# Reshaping a minibinder for a bacterial EthD domain protein

The target is an EthD domain-containing protein from bacteria. Its binding site spans the edge of a beta sheet and the neighboring helices and loops.

Target sequence: MYVFTCLYHHPEDPQAFDDHFFAVHAPLARKVVELGLRSATATKLDPNPDGSPPPFHVKVDIVADSAEALQAAMNTPEGQAAQADMANFAGAGFVLFTGEVVDEIRPEFPRGT

Starting 73-residue minibinder: SNVNMVVEFNAGQMELFQQWFNLVGEYGSLLRQIKERAEREGFSPEELRRRIQELDAIFARKIAELQEEARRQ

A model of the two together, with the target as the first chain:
Amino acid sequence: MYVFTCLYHHPEDPQAFDDHFFAVHAPLARKVVELGLRSATATKLDPNPDGSPPPFHVKVDIVADSAEALQAAMNTPEGQAAQADMANFAGAGFVLFTGEVVDEIRPEFPRGT
Amino acid sequence: SNVNMVVEFNAGQMELFQQWFNLVGEYGSLLRQIKERAEREGFSPEELRRRIQELDAIFARKIAELQEEARRQ
């Protein structure tokens, strides 16, 4: 398994970022995930202990079968549309990185509801 | 692997973003090929390390050039 991470820098207008991200960008990302990615997760980071904005606003993690599967999905028209949409909300920029999943630890028994 | 694939772009740099994904896929493919050949041919740990280090050096330069291009824009 292979993970792609995008860390969005704190935007000038966090509400405008969130409105566009969840109403417009997330549906575009769904189309890309449906092409063969395992999942996409968006995490809003907690404020710093002093209440100031976190070092990044949102952390996106995309899980793929391989680096080649990630590349293939991103090279589709759907992948290119999702990438192009970032200009509409990610004006403060972002940091990207990837890595291979080398270990995964899960509970041996399901935790109850 | 010692290759630092971390980059920083802005929203106006989508061509560089696309090139970065292509480098990620190419690196992953070549690294897998080296590991598969190592298993098939019985490379020593030292030979495997040497081949991975050569690949890492090539891609570290490609990523550094991509990030430098992003800074120039």
């Amino acid at each position: 398994m292979y993970v792609f991470t995008c860390l969005y820098h704190h935007p000038e207008d966090p509400q405008a970022f969130d409105d566009h991200f969840f109403a417009v960008h997330a549906p575009l990302a769904r189309k890309v995930v449906e092409l063969g990615l395992r999942s996409a997760t968006a995490t809003k980071l907690d404020p710093n202990p002093d209440g100031s904005p976190p070092p990044f606003h949102v952390k996106v993690d995309i899980v793929a079968d391989s680096a080649e599967a990630l590349q293939a999905a991103m090279n589709t028209p759907e992948g290119q549309a999702a990438q192009a949409d970032m200009a509409n909300f990610a004006g403060a920029g972002f940091v990207l990185f990837t890595g291979e999943v080398v270990d995964e630890i899960r509970p041996e028994f399901p935790r109850g509801t | 692997s010692n290759v630092n694939m971390v980059v920083e772009f802005n929203a106006g740099q989508m061509e560089l973003f696309q090139q970065w994904f292509n480098l990620v896929g190419e690196y992953g493919s070549l690294l897998r090929q080296i590991k598969e050949r190592a298993e098939r041919e019985g490379f020593s740990p030292e030979e495997l390390r040497r081949r991975i280090q050569e690949l890492d050096a090539i891609f570290a330069r490609k990523i550094a050039e991509l990030q430098e291009e992003a800074r120039r824009q």

All structures and binding outcomes here are computed, not measured. Each design is compared with the best so far, called the parent, and residues belong to the binder unless marked as the target's.

## F9Y

Strand residue Phe9 pairs its backbone with target Phe94 and rests against target Phe94 and Leu96. What does adding a hydroxyl do?

It is predicted to impair binding. Tyr9 keeps those contacts, though Glu8 loses target Val95. The hydroxyl may be costly in such hydrophobic surroundings.

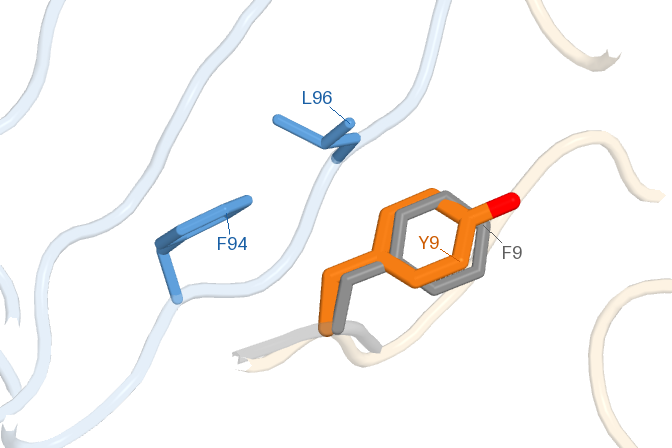
F9Y beside target Phe94 and Leu96, with the old side chain gray, the new one orange and target residues blue. These views use one predicted model apiece and draw its polar contacts as dashes; a bond that most other predictions lack is treated as absent in the text.

## E26M

Glu26, in the first helix, only grazes target Gln71. How does methionine compare?

Predicted binding is about the same, so the parent stays. Met26 is equally peripheral, which probably explains the tolerance, although Gln18 gains a hydrogen bond to target Gln80.

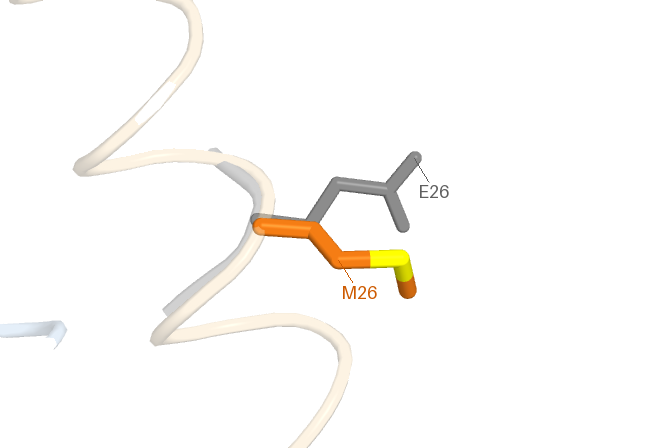
E26M, with no target residue near enough to draw.

## N10T/A11F/S29K

Asn10 brushes target Gly93 and Phe94, Ala11 sits against target Ala87, and Ser29 meets target Glu68 through packing and a backbone hydrogen bond. What if all three change?

The design is predicted to impair binding severely, and the binder cannot be placed reliably. Phenylalanine might overcrowd alanine's spot, but the substitutions cannot be separated.

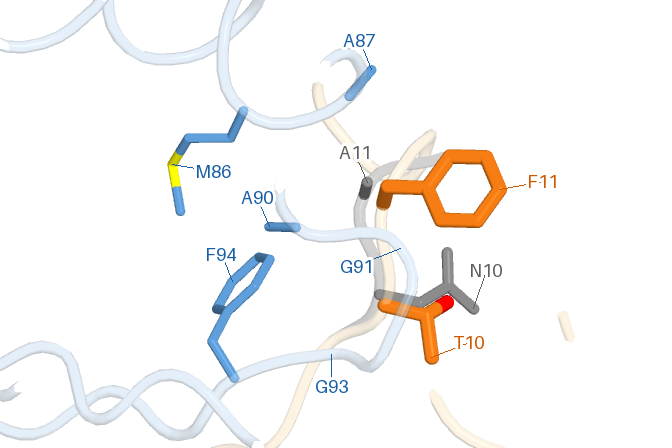
A11F and N10T near target Met86, Ala87, Ala90, Gly93 and Phe94.

## Q18M/R32K/K35H

Gln18 hydrogen-bonds to target Asn75, Arg32 forms a salt bridge with target Glu68, and Lys35 skims target Glu100. How do their replacements fare?

Together they are predicted to impair binding. Met18 leans on target Gln83, Lys32 hardly reaches target Glu68, and His35 has no lasting contact. Asn22 also loses its bond to target Gln71, so lost polar pairing is a plausible cause.

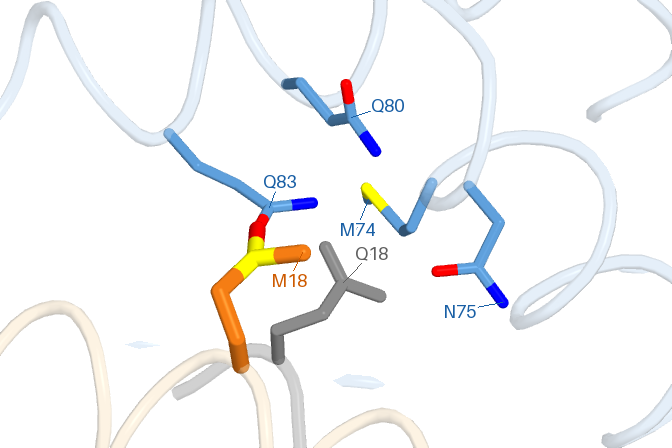
Q18M among target Met74, Asn75, Gln80 and Gln83.

## E8Y

Strand residue Glu8 hydrogen-bonds to target His9 and lies against both it and target Val95. What happens with an aromatic ring here?

Tyrosine is predicted to impair binding. It keeps only target Val95, suggesting that the histidine contact matters. Elsewhere, Phe17 loses target Phe4 and Gln18 its bond to target Asn75, while Lys35 gains a salt bridge to target Glu100.

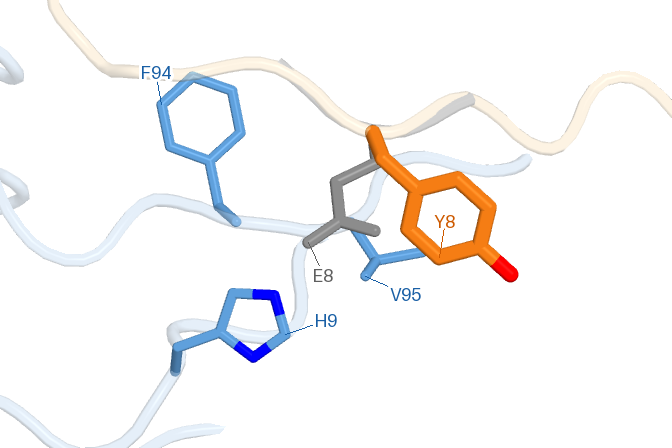
E8Y with target His9, Phe94 and Val95.

## G25L

Helical Gly25 makes only faint contact with target Ala67, Glu68 and Gln71. What comes of giving it a side chain?

The substitution is predicted to impair binding. Leu25 presses against all three and Phe21 reaches target Gln71, but Phe17 loses target Met86 and Phe94, and Gln18 its bond to target Asn75. The added bulk may shift the helix.

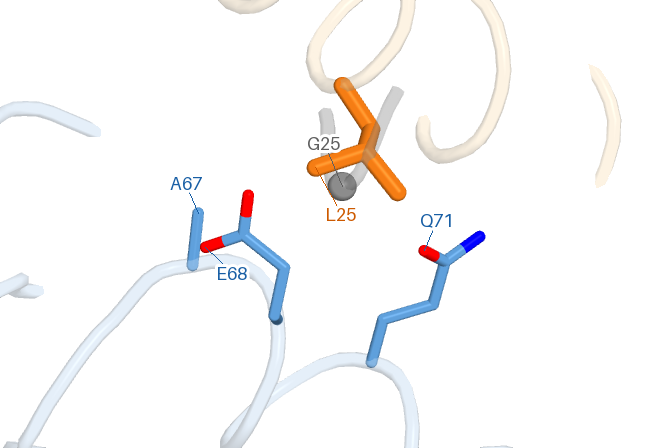
G25L facing target Ala67, Glu68 and Gln71.

## V6Q

Val6, just before the strand, rests on target Phe97. How does a longer, polar side chain do?

Glutamine is predicted to improve binding, and this design becomes the parent. Gln6 touches target Val95 as well as Phe97, probably because its length lets it span these neighbors on one face of the target strand.

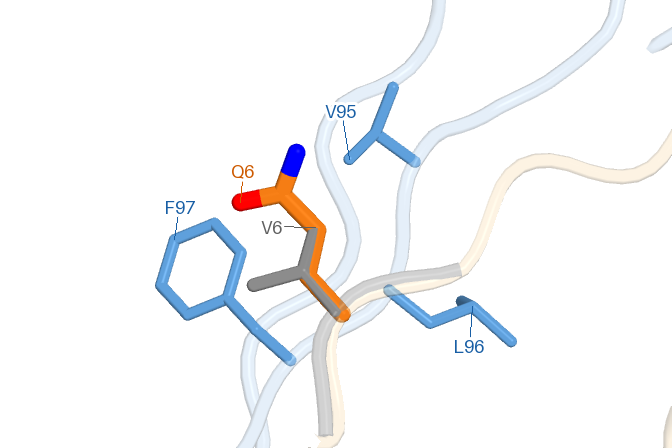
V6Q alongside target Val95, Leu96 and Phe97.

## Q6E/W20Y/Q53R

Gln6 spans target Val95 and Phe97, while Trp20 covers target Phe4, Leu96, Phe97 and Thr98. Gln53, in the second helix, has no stable target contact. What does changing the trio do?

It is predicted to impair binding. Glu6 keeps the same partners and Arg53 stays uninvolved. Tyr20 hydrogen-bonds to target Thr98 but gives up target Phe4 and Phe97. Reduced aromatic coverage may be responsible, though charges and nearby packing change too.

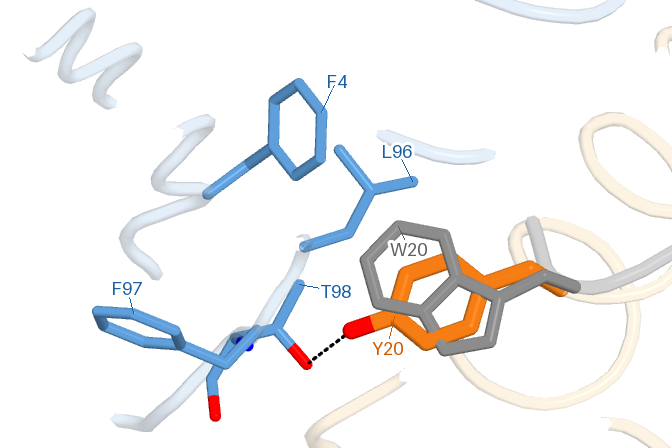
W20Y against target Phe4, Leu96, Phe97 and Thr98.

## V7L

Val7 pairs backbones with target Leu96 and also nestles against it. What difference does leucine make?

This small change is predicted to impair binding sharply. The backbone bond survives without the packing. Glu8 no longer rests on target His9, nor Val24 on target Tyr2, though Lys35 gains a salt bridge to target Glu100. Beta-branched valine favors strands and may seat this one better.

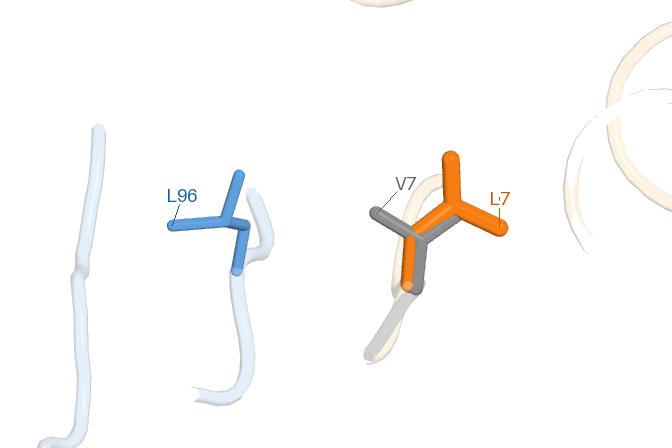
V7L next to target Leu96.

## E8D/M14T/N22L

Glu8 hydrogen-bonds to target His9, Met14 lies against target Gln83 and Phe94, and Asn22 hydrogen-bonds to target Gln71 and Asn75. What follows from replacing them together?

The combination is predicted to impair binding greatly. Asp8 loses the histidine, Thr14 has no consistent partner, and Leu22 merely rests on target Gln71. The missing hydrogen bonds probably contribute, but no single substitution can be blamed.

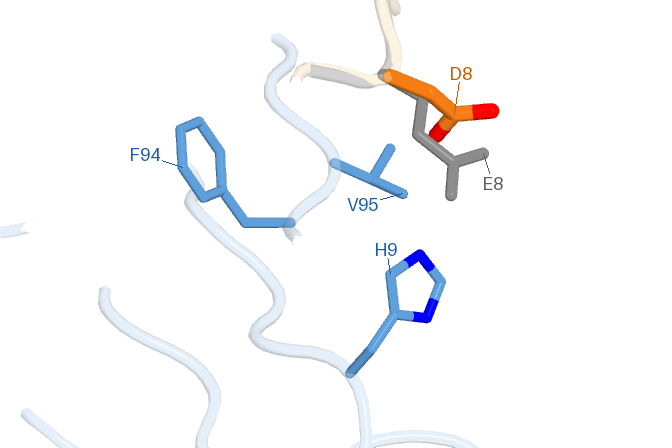
E8D near target His9, Phe94 and Val95.

## F17V

Phe17 extends from the first helix to target Phe4, Gln83, Met86, Phe94 and Leu96. How does a smaller hydrophobic residue fare?

Valine is predicted to improve binding and is carried forward. It retains target Gln83, Phe94 and Leu96. Met14 gains target Ala84, while Val7 and Ala11 lose some packing. The helix may settle more comfortably, but the contacts alone do not explain the gain.

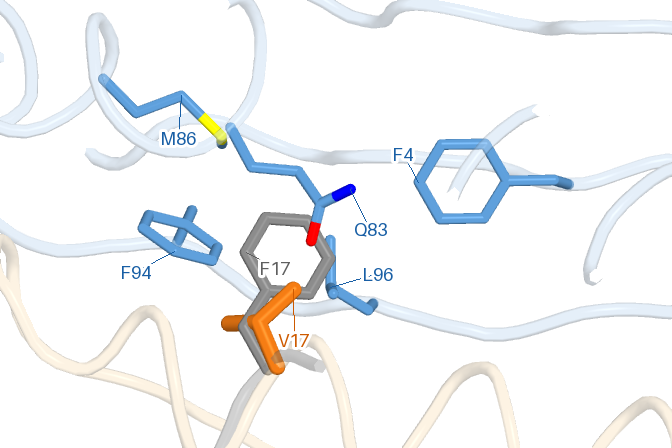
F17V amid target Phe4, Gln83, Met86, Phe94 and Leu96.

## N10K

Loop residue Asn10 lightly touches target Gly93 and Phe94. Does a positive charge matter here?

Predicted binding hardly moves, and the parent is kept. Lys10 makes the same glancing contacts, so its charge probably faces solvent. Nearby, Ala11 picks up target Gly91.

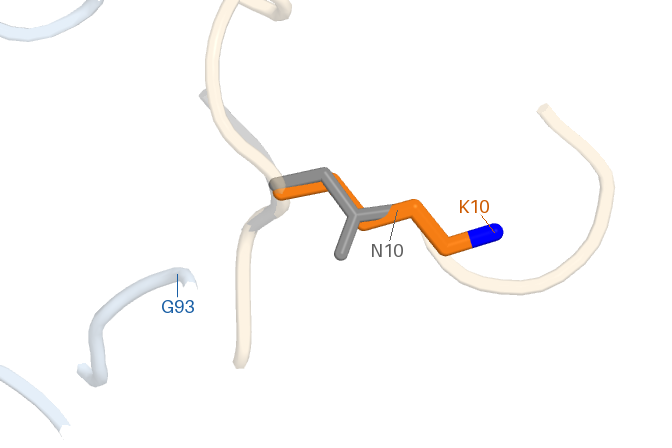
N10K beside target Gly93.

## S29R

In this parent, Ser29 simply sits against target Glu68. What does arginine do beside that acid?

It leaves predicted binding essentially unchanged, so serine stays. Arg29 touches the same glutamate without forming a salt bridge, which may be why the opposite charge adds little.

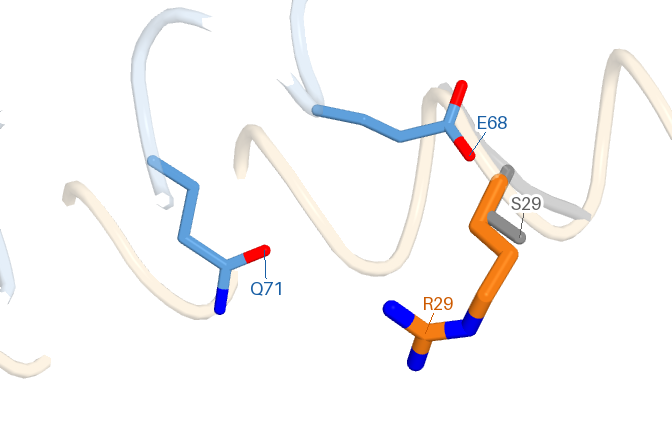
S29R with target Glu68 and Gln71.

## Q6Y/V7W/F9M

Gln6 covers target Val95 and Phe97, while Val7 and Phe9 pair backbones with target Leu96 and Phe94, respectively. What if this stretch is rewritten?

The design is predicted to impair binding heavily, and no dependable arrangement of the complex emerges. Tryptophan may disrupt strand pairing where even leucine is disfavored, although the other substitutions could contribute.

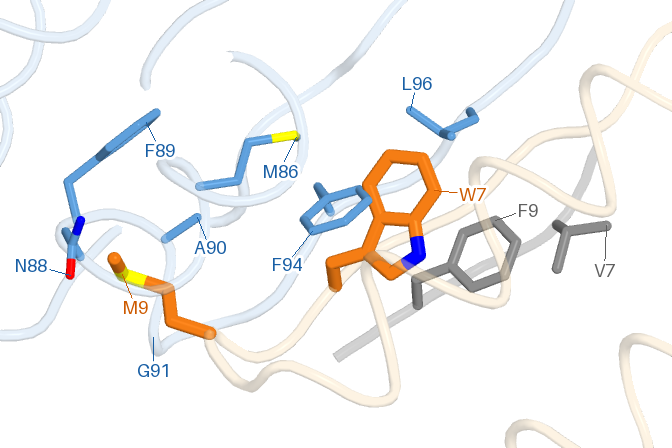
F9M and V7W laid onto the parent's pose, near target Met86, Phe89, Phe94 and Leu96.

## M14A/S29R/E54A

Met14 contacts target Gln83, Ala84 and Phe94, Ser29 touches target Glu68, and Glu54 has no regular target partner. How does this combination compare?

It is predicted to improve binding, and all three substitutions enter the parent. Ala14 keeps only target Gln83, Arg29 stays against target Glu68, and Ala54 remains uninvolved. Ala11 gains target Gly91 and Gln18 a backbone hydrogen bond with target Gln83, while Glu8 loses target Val95. Since S29R alone is neutral, a closer fit around Ala14 is plausible, though not isolated.

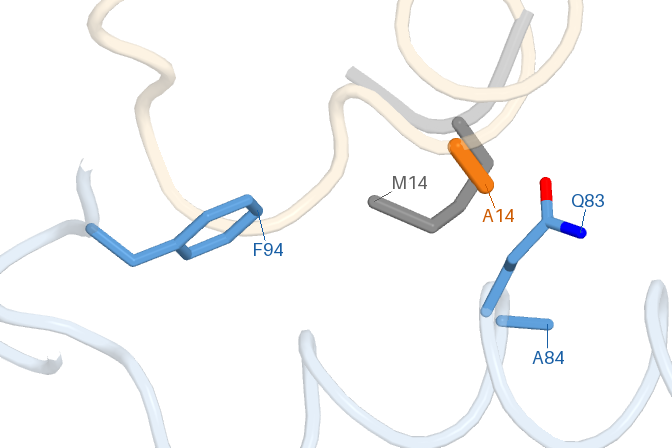
M14A by target Gln83, Ala84 and Phe94.

## N22Q

Asn22 hydrogen-bonds to target Gln71 and Asn75. What does lengthening its side chain do?

Binding is predicted to hold level, so the parent stands. Gln22 keeps both bonds and adds packing against target Gln71, perhaps offset by Gln18 losing its backbone bond with target Gln83.

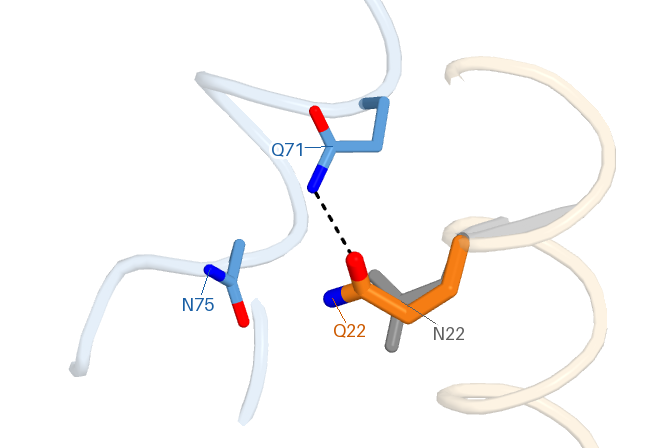
N22Q opposite target Gln71 and Asn75.

## V6Q/M14A/F17V/S29R/E54A

The best design carries these substitutions. Its interface is confidently modeled, and it is predicted to bind far better than the start.

Final sequence: SNVNMQVEFNAGQAELVQQWFNLVGEYGRLLRQIKERAEREGFSPEELRRRIQALDAIFARKIAELQEEARRQ

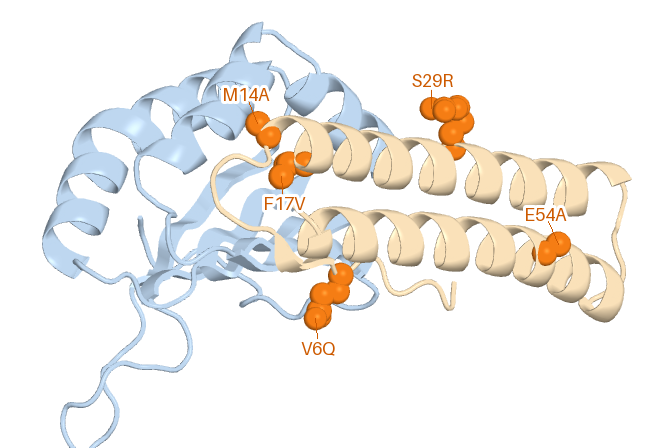
The final complex, with the target pale blue, the binder pale orange and side chains that differ from the start as orange spheres.

## What this target wants

The predictions favor a short binder strand paired with target Phe94 and Leu96. It carries beta-branched Val7, a Glu8 long enough to hydrogen-bond to target His9, and nonpolar Phe9. Just before it, Gln6 spans target Val95 and Phe97.

On the first helix, they favor large aromatics at Trp20 and Phe21, both against target Phe4, with smaller hydrophobic residues at Val17 and possibly Ala14. Polar partners complete the interface: an amide at position 22 for target Gln71 and Asn75, and Arg32 for target Glu68. The case for Phe21 rests on contacts alone, and Trp20 and Arg32 change only in combinations.

Binder positions 10, 26 and 29 tolerate the single substitutions tried. The predictions argue against extra bulk at positions 7 and 25, tyrosine at 8 or 9, and combinations that strip away the polar pairings.